The target is a glycolipid transfer protein domain-containing protein from Mirini, or possibly one domain of it.

Target sequence: MSDGDKSITSNGNVEYFDIPAVHLQLKNCLLDNGDIHLDSYLKVYKELVKFCNLLGNVFKFVKDEIESKSEILNQLKSQHAEEFQTLKGMVKYEMESGKLNKKNYTSGCRTLLRLHWGLDFMRTFLKRVHAMDLEDKTSTVGREVYHTTLGSRHAWYIRYGASAAMYLLPSKRILIDMICGGQLDSAIVDEMPHMLQTADEVYNRTEIVYEMNNLLKLE

Starting binder sequence: DFFELLKEFLRMLKEAFRRLRDDDDDDDDDDDDDELFDEFRRMLELAKAIFERLKEQLENNGDDDDDDDEDKEEIYEIRELIEAVMKDAEDYER

The predicted pose of the binder on its target:
């Protein structure tokens, strides 16, 4: 007879979008001198994957994209630990070494730019959801935000697929229940606007670093 | 209109797979074509997942005879498009 307690995982298979955890990682991104801590940045997306899981199989393509980009950056960080501690460190390394455009090298700057565009979608979408009526479907907002943030950056087949998938987004009530994990806490609800303000700061710093180095249009 | 967007998506994927098959006749070892094929396949799987959720939602809305006939025609058309795109994708892999 085995001990029945020892095989229980603390995480199980139930995952939820943990707003305090996301907010903590966003705050940990913000270093002195306008820099971004890359490990904390990737942890934000690890939490966003949990949100994609809650939305169901239709949004698996988003989860796969986030995980693919995160894995590339994690591999680069393990290979270049000093240079890839921060956003500015990564940018400096790839520009000075000539690896930004090296054919057999997958650039961290190019990879993170895709995550950067994803953060723009997420922060804009959640702000719109916060402002809408509880019983309204988020699908119209999702499609509108997609087209204003990600749509021009995606290939046509992704754009059509994503637009169609947005029709399956639930009402605000259902989405908020998913975000809260079924155990509503007024502290979590009150934290959402502050988390989004911090997400704006992370987004804006990344945008500035990319703009100052002429990296915003990397393919 | 959700039905029309999904049908347009499927028609465009069908043409995309057909164009990949025609280019593959050049006997090039082209890794870009294989990557693009994989992306189109992932989008086809997405379209299939969307269609299954759409069918579930329509079954849960109860029966109105007039709406049921129009929905059944749309469902049939989309199913036929999916099958056609799947055939083109299978033809490319051969």
């Amino acid at each position: 007879m085995s001990d029945g307690d020892k095989s229980i995982t603390s995480n199980g298979n139930v995952e939820y979008f943990d707003i305090p955890a996301v907010h903590l990682q966003l705050k940990n991104c913000l270093l002195d001198n306008g820099d971004i801590h890359l490990d904390s940045y990737l942890k934000v997306y690890k939490e966003l994957v949990k949100f994609c899981n809650l939305l169901g199989n239709v949004f698996k393509f988003v989860k796969d994209e986030i995980e693919s980009k995160s894995e590339i950056l994690n591999q680069l960080k393990s290979q270049h630990a000093e240079e890839f501690q921060t956003l500015k460190g990564m940018v400096k390394y790839e520009m000075e070494s000539g690896k930004l455009n090296k054919k057999n090298y997958t650039s961290g700057c190019r990879t993170l730019l895709r995550l950067h565009w994803g953060l723009d979608f997420m922060r804009t979408f959640l702000k719109r959801v916060h402002a809408m009526d509880l019983e309204d479907k988020t699908s119209t907002v999702g499609r509108e935000v997609y087209h204003t943030t990600l749509g021009s950056r995606h290939a046509w087949y992704i754009r059509y697929g994503a637009s169609a998938a947005m029709y399956l987004l639930p009402s605000k009530r259902i989405l908020i229940d998913m975000i809260c994990g079924g155990q509503l806490d007024s502290a979590i609800v009150d934290e959402m606007p502050h988390m989004l303000q911090t997400a704006d700061e992370v987004y804006n710093r990344t945008e500035i670093v990319y703009e100052m180095n002429n990296l915003l249009k990397l393919e | 209109d959700f039905f029309e967007l999904l049908k347009e998506f499927l028609r465009m994927l069908k043409e995309a797979f057909r164009r990949l098959r025609d280019d593959d006749d050049d006997d090039d070892d082209d890794d870009d074509d294989d990557e693009l094929f994989d992306e189109f396949r992932r989008m086809l799987e997405l379209a299939k997942a969307i269609f299954e959720r759409l069918k579930e939602q329509l079954e849960n809305n109860g029966d109105d005879d007039d709406d049921d006939d129009e929905d059944k025609e749309e469902i049939y058309e989309i199913r036929e498009l999916i099958e056609a795109v799947m055939k083109d994708a299978e033809d490319y892999e051969r």

All structures and binding outcomes described here are computed predictions, and none comes from an assay.

The first variant is F2->W + F9->L, both in the binder's first helix. F2 lies against the target's A164, Y167 and L168, and F9 against its Y160 and G161. Predicted affinity falls sharply, so the starting design remains the incumbent, the best so far. The variant cannot be placed reliably on the target, and the two mutations' effects cannot be separated.

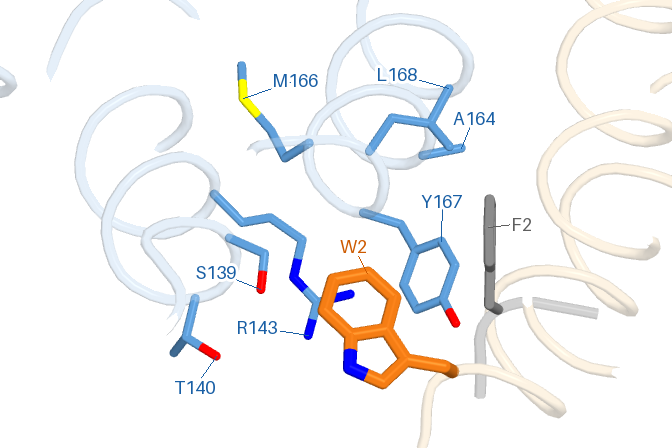
F2->W near target A164, Y167 and L168, with the old side chain gray, the new one orange and target residues blue. Here and below, any dashes link polar atoms that lie close in one sampled model; the description keeps to bonds found in a majority of the models.

F2->Q alone changes the same contact with target A164, Y167 and L168. This variant is predicted to bind far more weakly, again without a dependable binding geometry. A polar amide is probably a poor partner for this largely nonpolar patch.

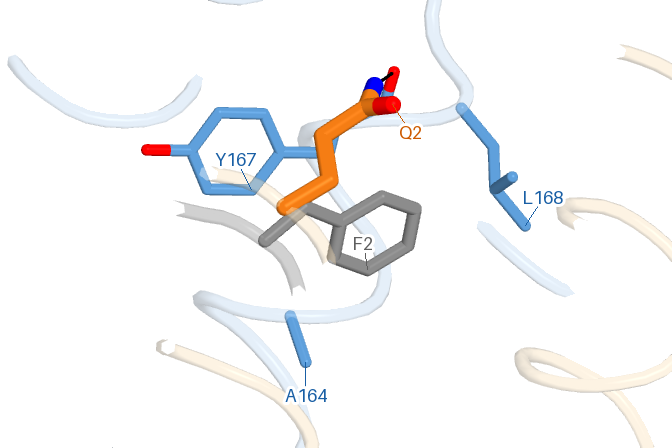
F2->Q beside target A164, Y167 and L168.

L5->M + E39->D alters both helices. L5 rests on target Y160, S163, A164 and Y167, while E39, in the second helix, hydrogen-bonds to target Y157. The pair is inferior by the score. D39 keeps the hydrogen bond, but M5 loses Y160 and S163, and the binder's F40 leaves target W156. Leucine's branched end may fit better, though either mutation could be responsible.

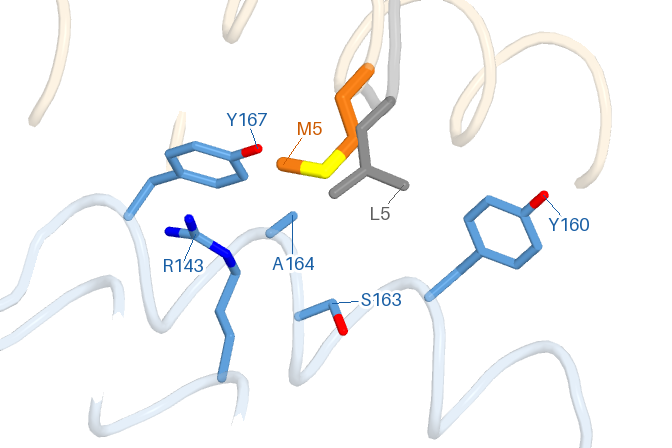
L5->M among target Y160, S163, A164 and Y167.

I50->T changes a second-helix residue that sits among target V58, A164, A165 and L168. The variant comes out far behind in the prediction, and its position on the target becomes uncertain. Threonine is smaller and carries a hydroxyl, which is likely costly to bury among these hydrocarbon side chains.

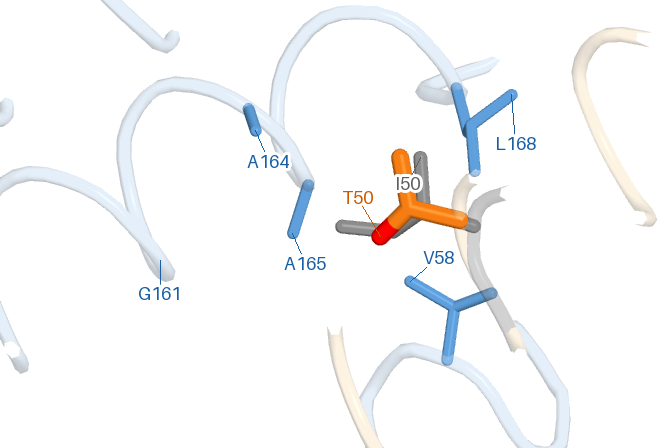
I50->T, laid onto the earlier design's pose, with target V58, A164, A165 and L168.

F2->I + L54->F pairs the contact on target A164, Y167 and L168 with a second-helix position that has no consistent partner. Predicted affinity rises, and this variant becomes the incumbent. I2 keeps A164 and Y167, while F54 grazes L168. The binder's F9 gains target Y157, and its A49 loosens from target V58. Position 2 apparently needs no ring here, but neither mutation can be credited alone.

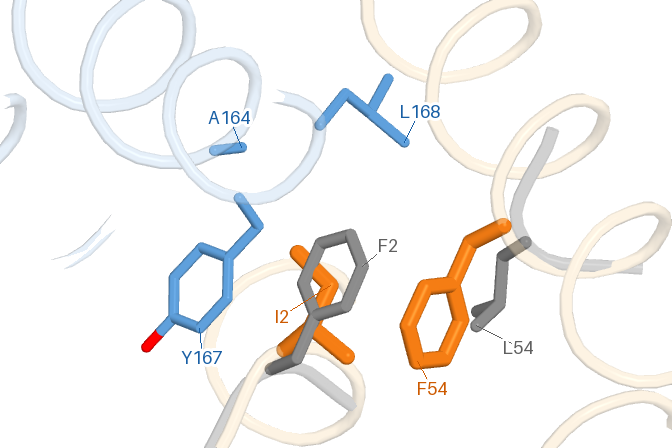
F2->I + L54->F with target A164, Y167 and L168.

In D1->E + F54->Y, the original residues only brush the target, D1 at Y167 and F54 at L168. The variant is predicted to bind more weakly. E1 gains packing and a hydrogen bond with Y167, and Y54 still just reaches L168, so the contacts do not explain the decline.

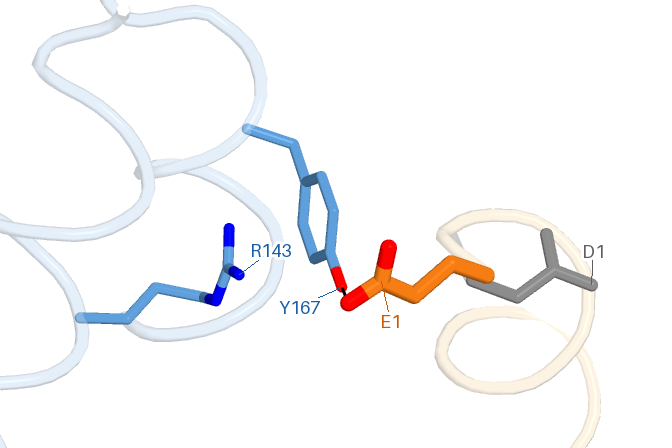
D1->E near target R143 and Y167.

F9->M replaces a ring that lies against target Y157, Y160 and G161. Predicted affinity drops steeply. M9 loses Y157, and the binder's L46 and I50 both lose target V58. The flexible methionine may disturb how the two helices sit together on the target.

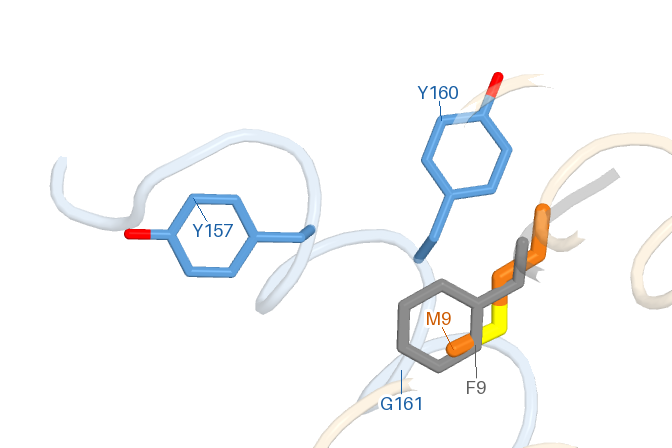
F9->M with target Y157, Y160 and G161.

E39->Q + Q57->N changes the hydrogen-bond partner of target Y157 and a residue skimming target L168. The prediction is essentially unchanged, and the incumbent stays. Q39 packs against Y157 without the hydrogen bond, and N57 remains marginal. That bond seems to contribute little.

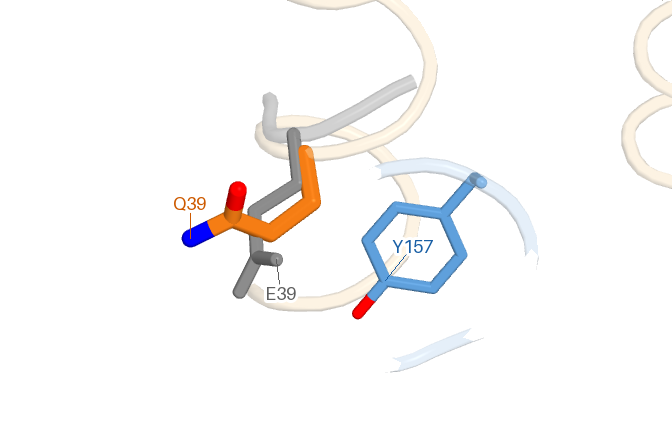
E39->Q beside target Y157.

I2->V removes one carbon from the side chain touching target A164 and Y167. The variant comes out behind in the prediction. V2 retains only Y167, which suggests that position 2 needs enough nonpolar length to reach A164.

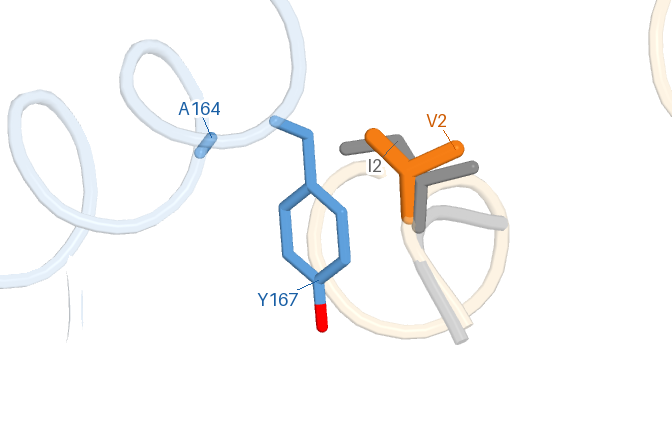
I2->V with target A164 and Y167.

L5->V + A49->I shrinks the residue spanning target Y160, S163, A164 and Y167 and enlarges one at the edge of target V58. It is far inferior by the score. I49 engages target N57 and V58, and the binder's R42 and M43 gain target F61. However, V5 loses Y160 and S163, I2 loses A164, and F9 loses Y157. The gains along the second helix may come at the expense of the first.

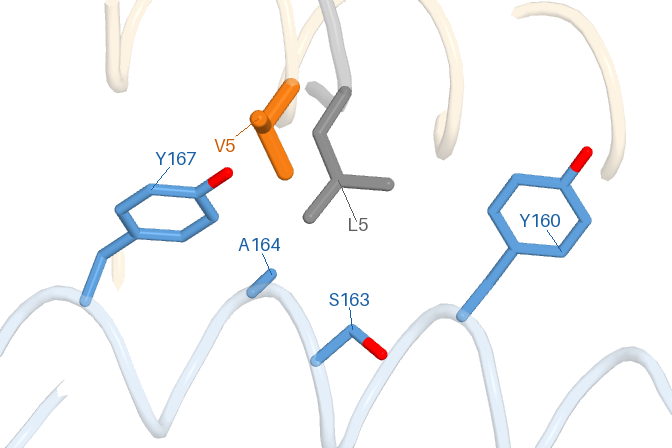
L5->V among target Y160, S163, A164 and Y167.

M12->R changes a first-helix residue lying against target W156 and Y160. The variant is predicted to bind more tightly and becomes the incumbent. R12 keeps both contacts and adds a hydrogen bond to Y160, although the binder's L46 loses target V58. Arginine probably suits this aromatic pair because its long chain can pack while its charged tip bonds and can favorably approach the rings.

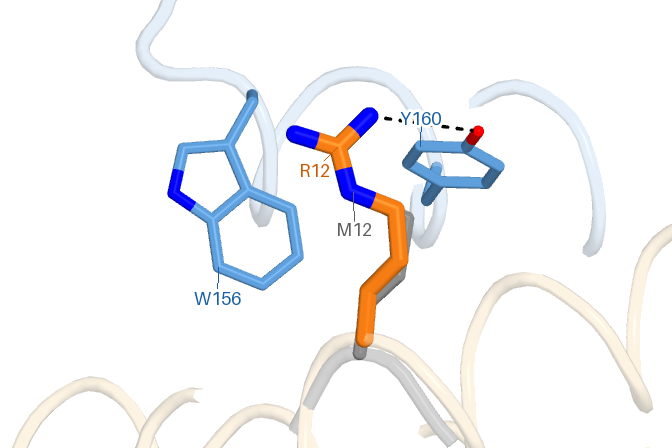
M12->R with target W156 and Y160.

Next comes D1->S + R53->Y. In the incumbent, the backbone of D1 hydrogen-bonds to target Y167, while R53 touches target V58 and L168 and bonds to the backbone of target L55. The variant is superior by the score, and both mutations are carried forward. S1 only grazes Y167, and Y53 packs against L168 alone. Elsewhere, the binder's F54 settles against Y167, L46 regains V58, and E39 recovers a hydrogen bond to Y157 that had lapsed. Better seating of the second helix may outweigh the lost bonds, though neither mutation is tested alone.

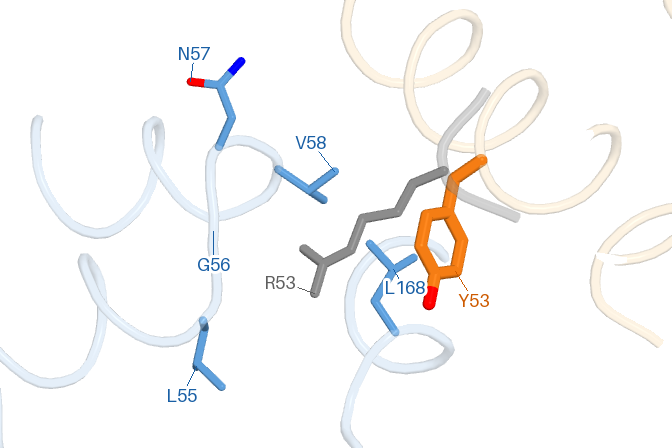
R53->Y near target L55, V58 and L168.

F9->L + E39->G trims the ring on target Y157, Y160 and G161 and removes the side chain bonded to Y157. Predicted affinity holds about level, and the incumbent is kept. L9 retains only Y160, and G39 scarcely meets Y157. The bond again looks dispensable. The contacts do not show why leucine is tolerated here when methionine was costly in an earlier incumbent.

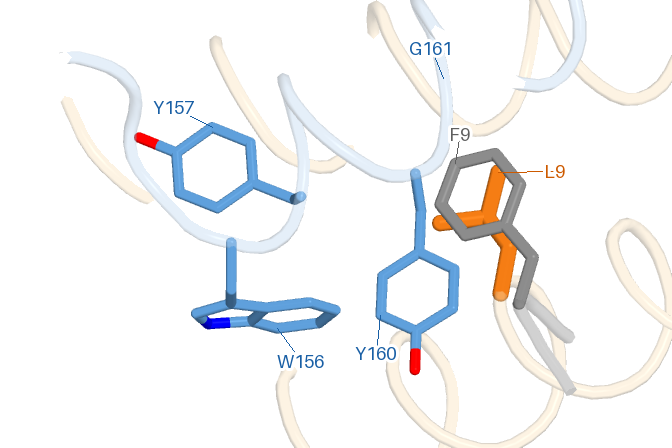
F9->L with target W156, Y157, Y160 and G161.

D27->G + F40->M combines a loop residue that has no stable target contact with a second-helix ring on target W156 and Y157. The variant scores about even with the incumbent and is not adopted. G27 stays clear of the target, and M40 keeps only Y157. The binder's F9 and L13 now reach W156, perhaps compensating.

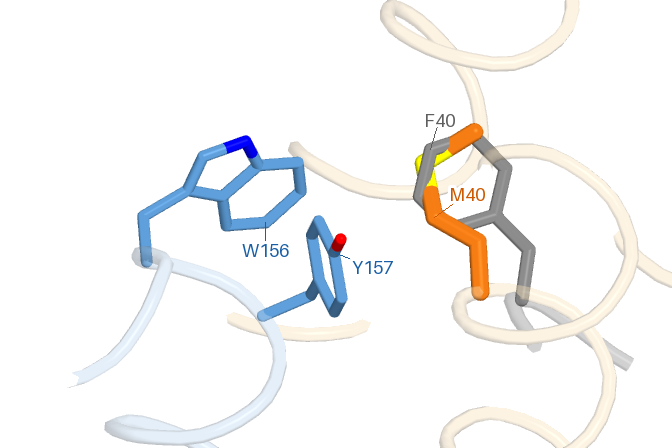
F40->M with target W156 and Y157.

F40->W enlarges that same ring against target W156 and Y157. The variant is predicted to bind much more weakly. W40 holds no lasting contact with the target, and the binder's L36 also loses Y157. The indole is probably too bulky for a space that accepts phenylalanine or methionine.

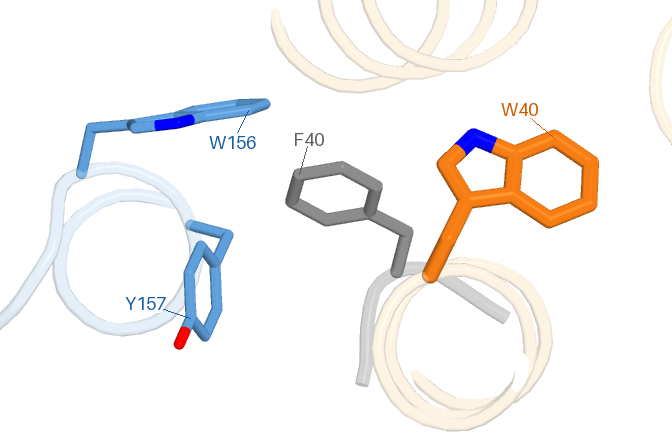
F40->W near target W156 and Y157.

L13->H changes a first-helix residue in only glancing contact with target W156. Predicted affinity falls a long way. H13 actually packs against W156, so the contacts offer no explanation. One possibility is that a polar ring disrupts the binder's own hydrophobic core.

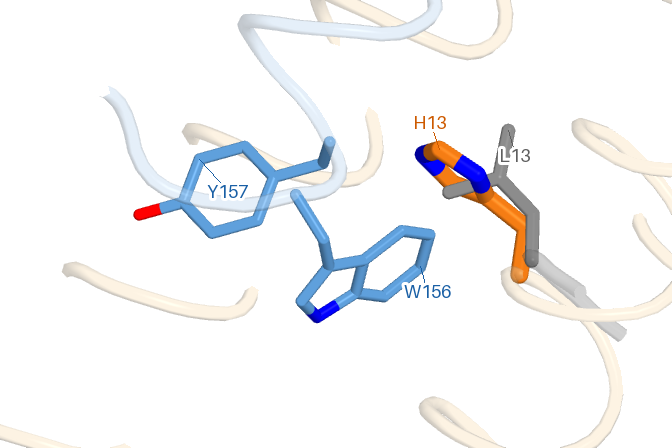
L13->H near target W156 and Y157.

The best design overall carries D1->S + F2->I + M12->R + R53->Y + L54->F. It comes out far ahead of the starting design in the prediction, with a confidently modelled interface.

Final binder sequence: SIFELLKEFLRRLKEAFRRLRDDDDDDDDDDDDDELFDEFRRMLELAKAIFEYFKEQLENNGDDDDDDDEDKEEIYEIRELIEAVMKDAEDYER

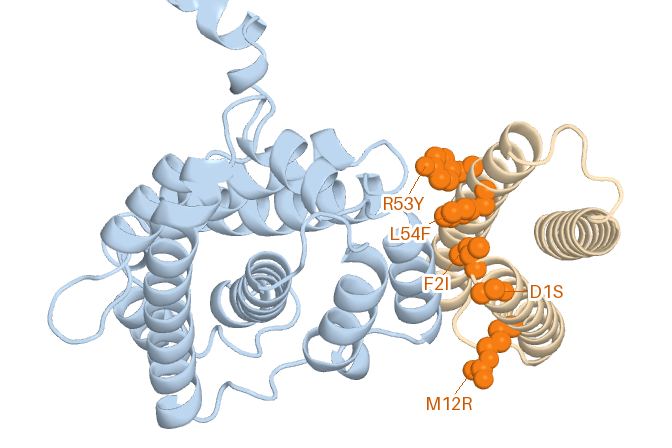
The final complex, with the target pale blue, the binder pale orange and the side chains that differ from the start as orange spheres.

For this target, the predictions favor two helices laid over the largely hydrophobic surface from W156 to L168, together with V58 and F61. On the binder's first helix, they favor a nonpolar residue at 2 long enough to reach target A164, leucine at 5, and arginine at 12 against target W156 and Y160. Phenylalanine at 9 serves well, and leucine there is tolerated in one combination. On the second helix, position 40 suits a hydrophobic side chain no larger than phenylalanine, and 50 prefers isoleucine to threonine. Y53 and F54 cover target L168, each adopted alongside another mutation. L36, M43 and L46 add nonpolar packing but were never varied.

The predictions disfavor polar residues at 2, 13 and 50, valine at 2, methionine at 9 and tryptophan at 40. Both variants that replace L5 also fall behind, though each carries a second mutation. The hydrogen bond from position 39 appears optional, and an added contact is no sure gain in predicted affinity, especially when the central packing loosens.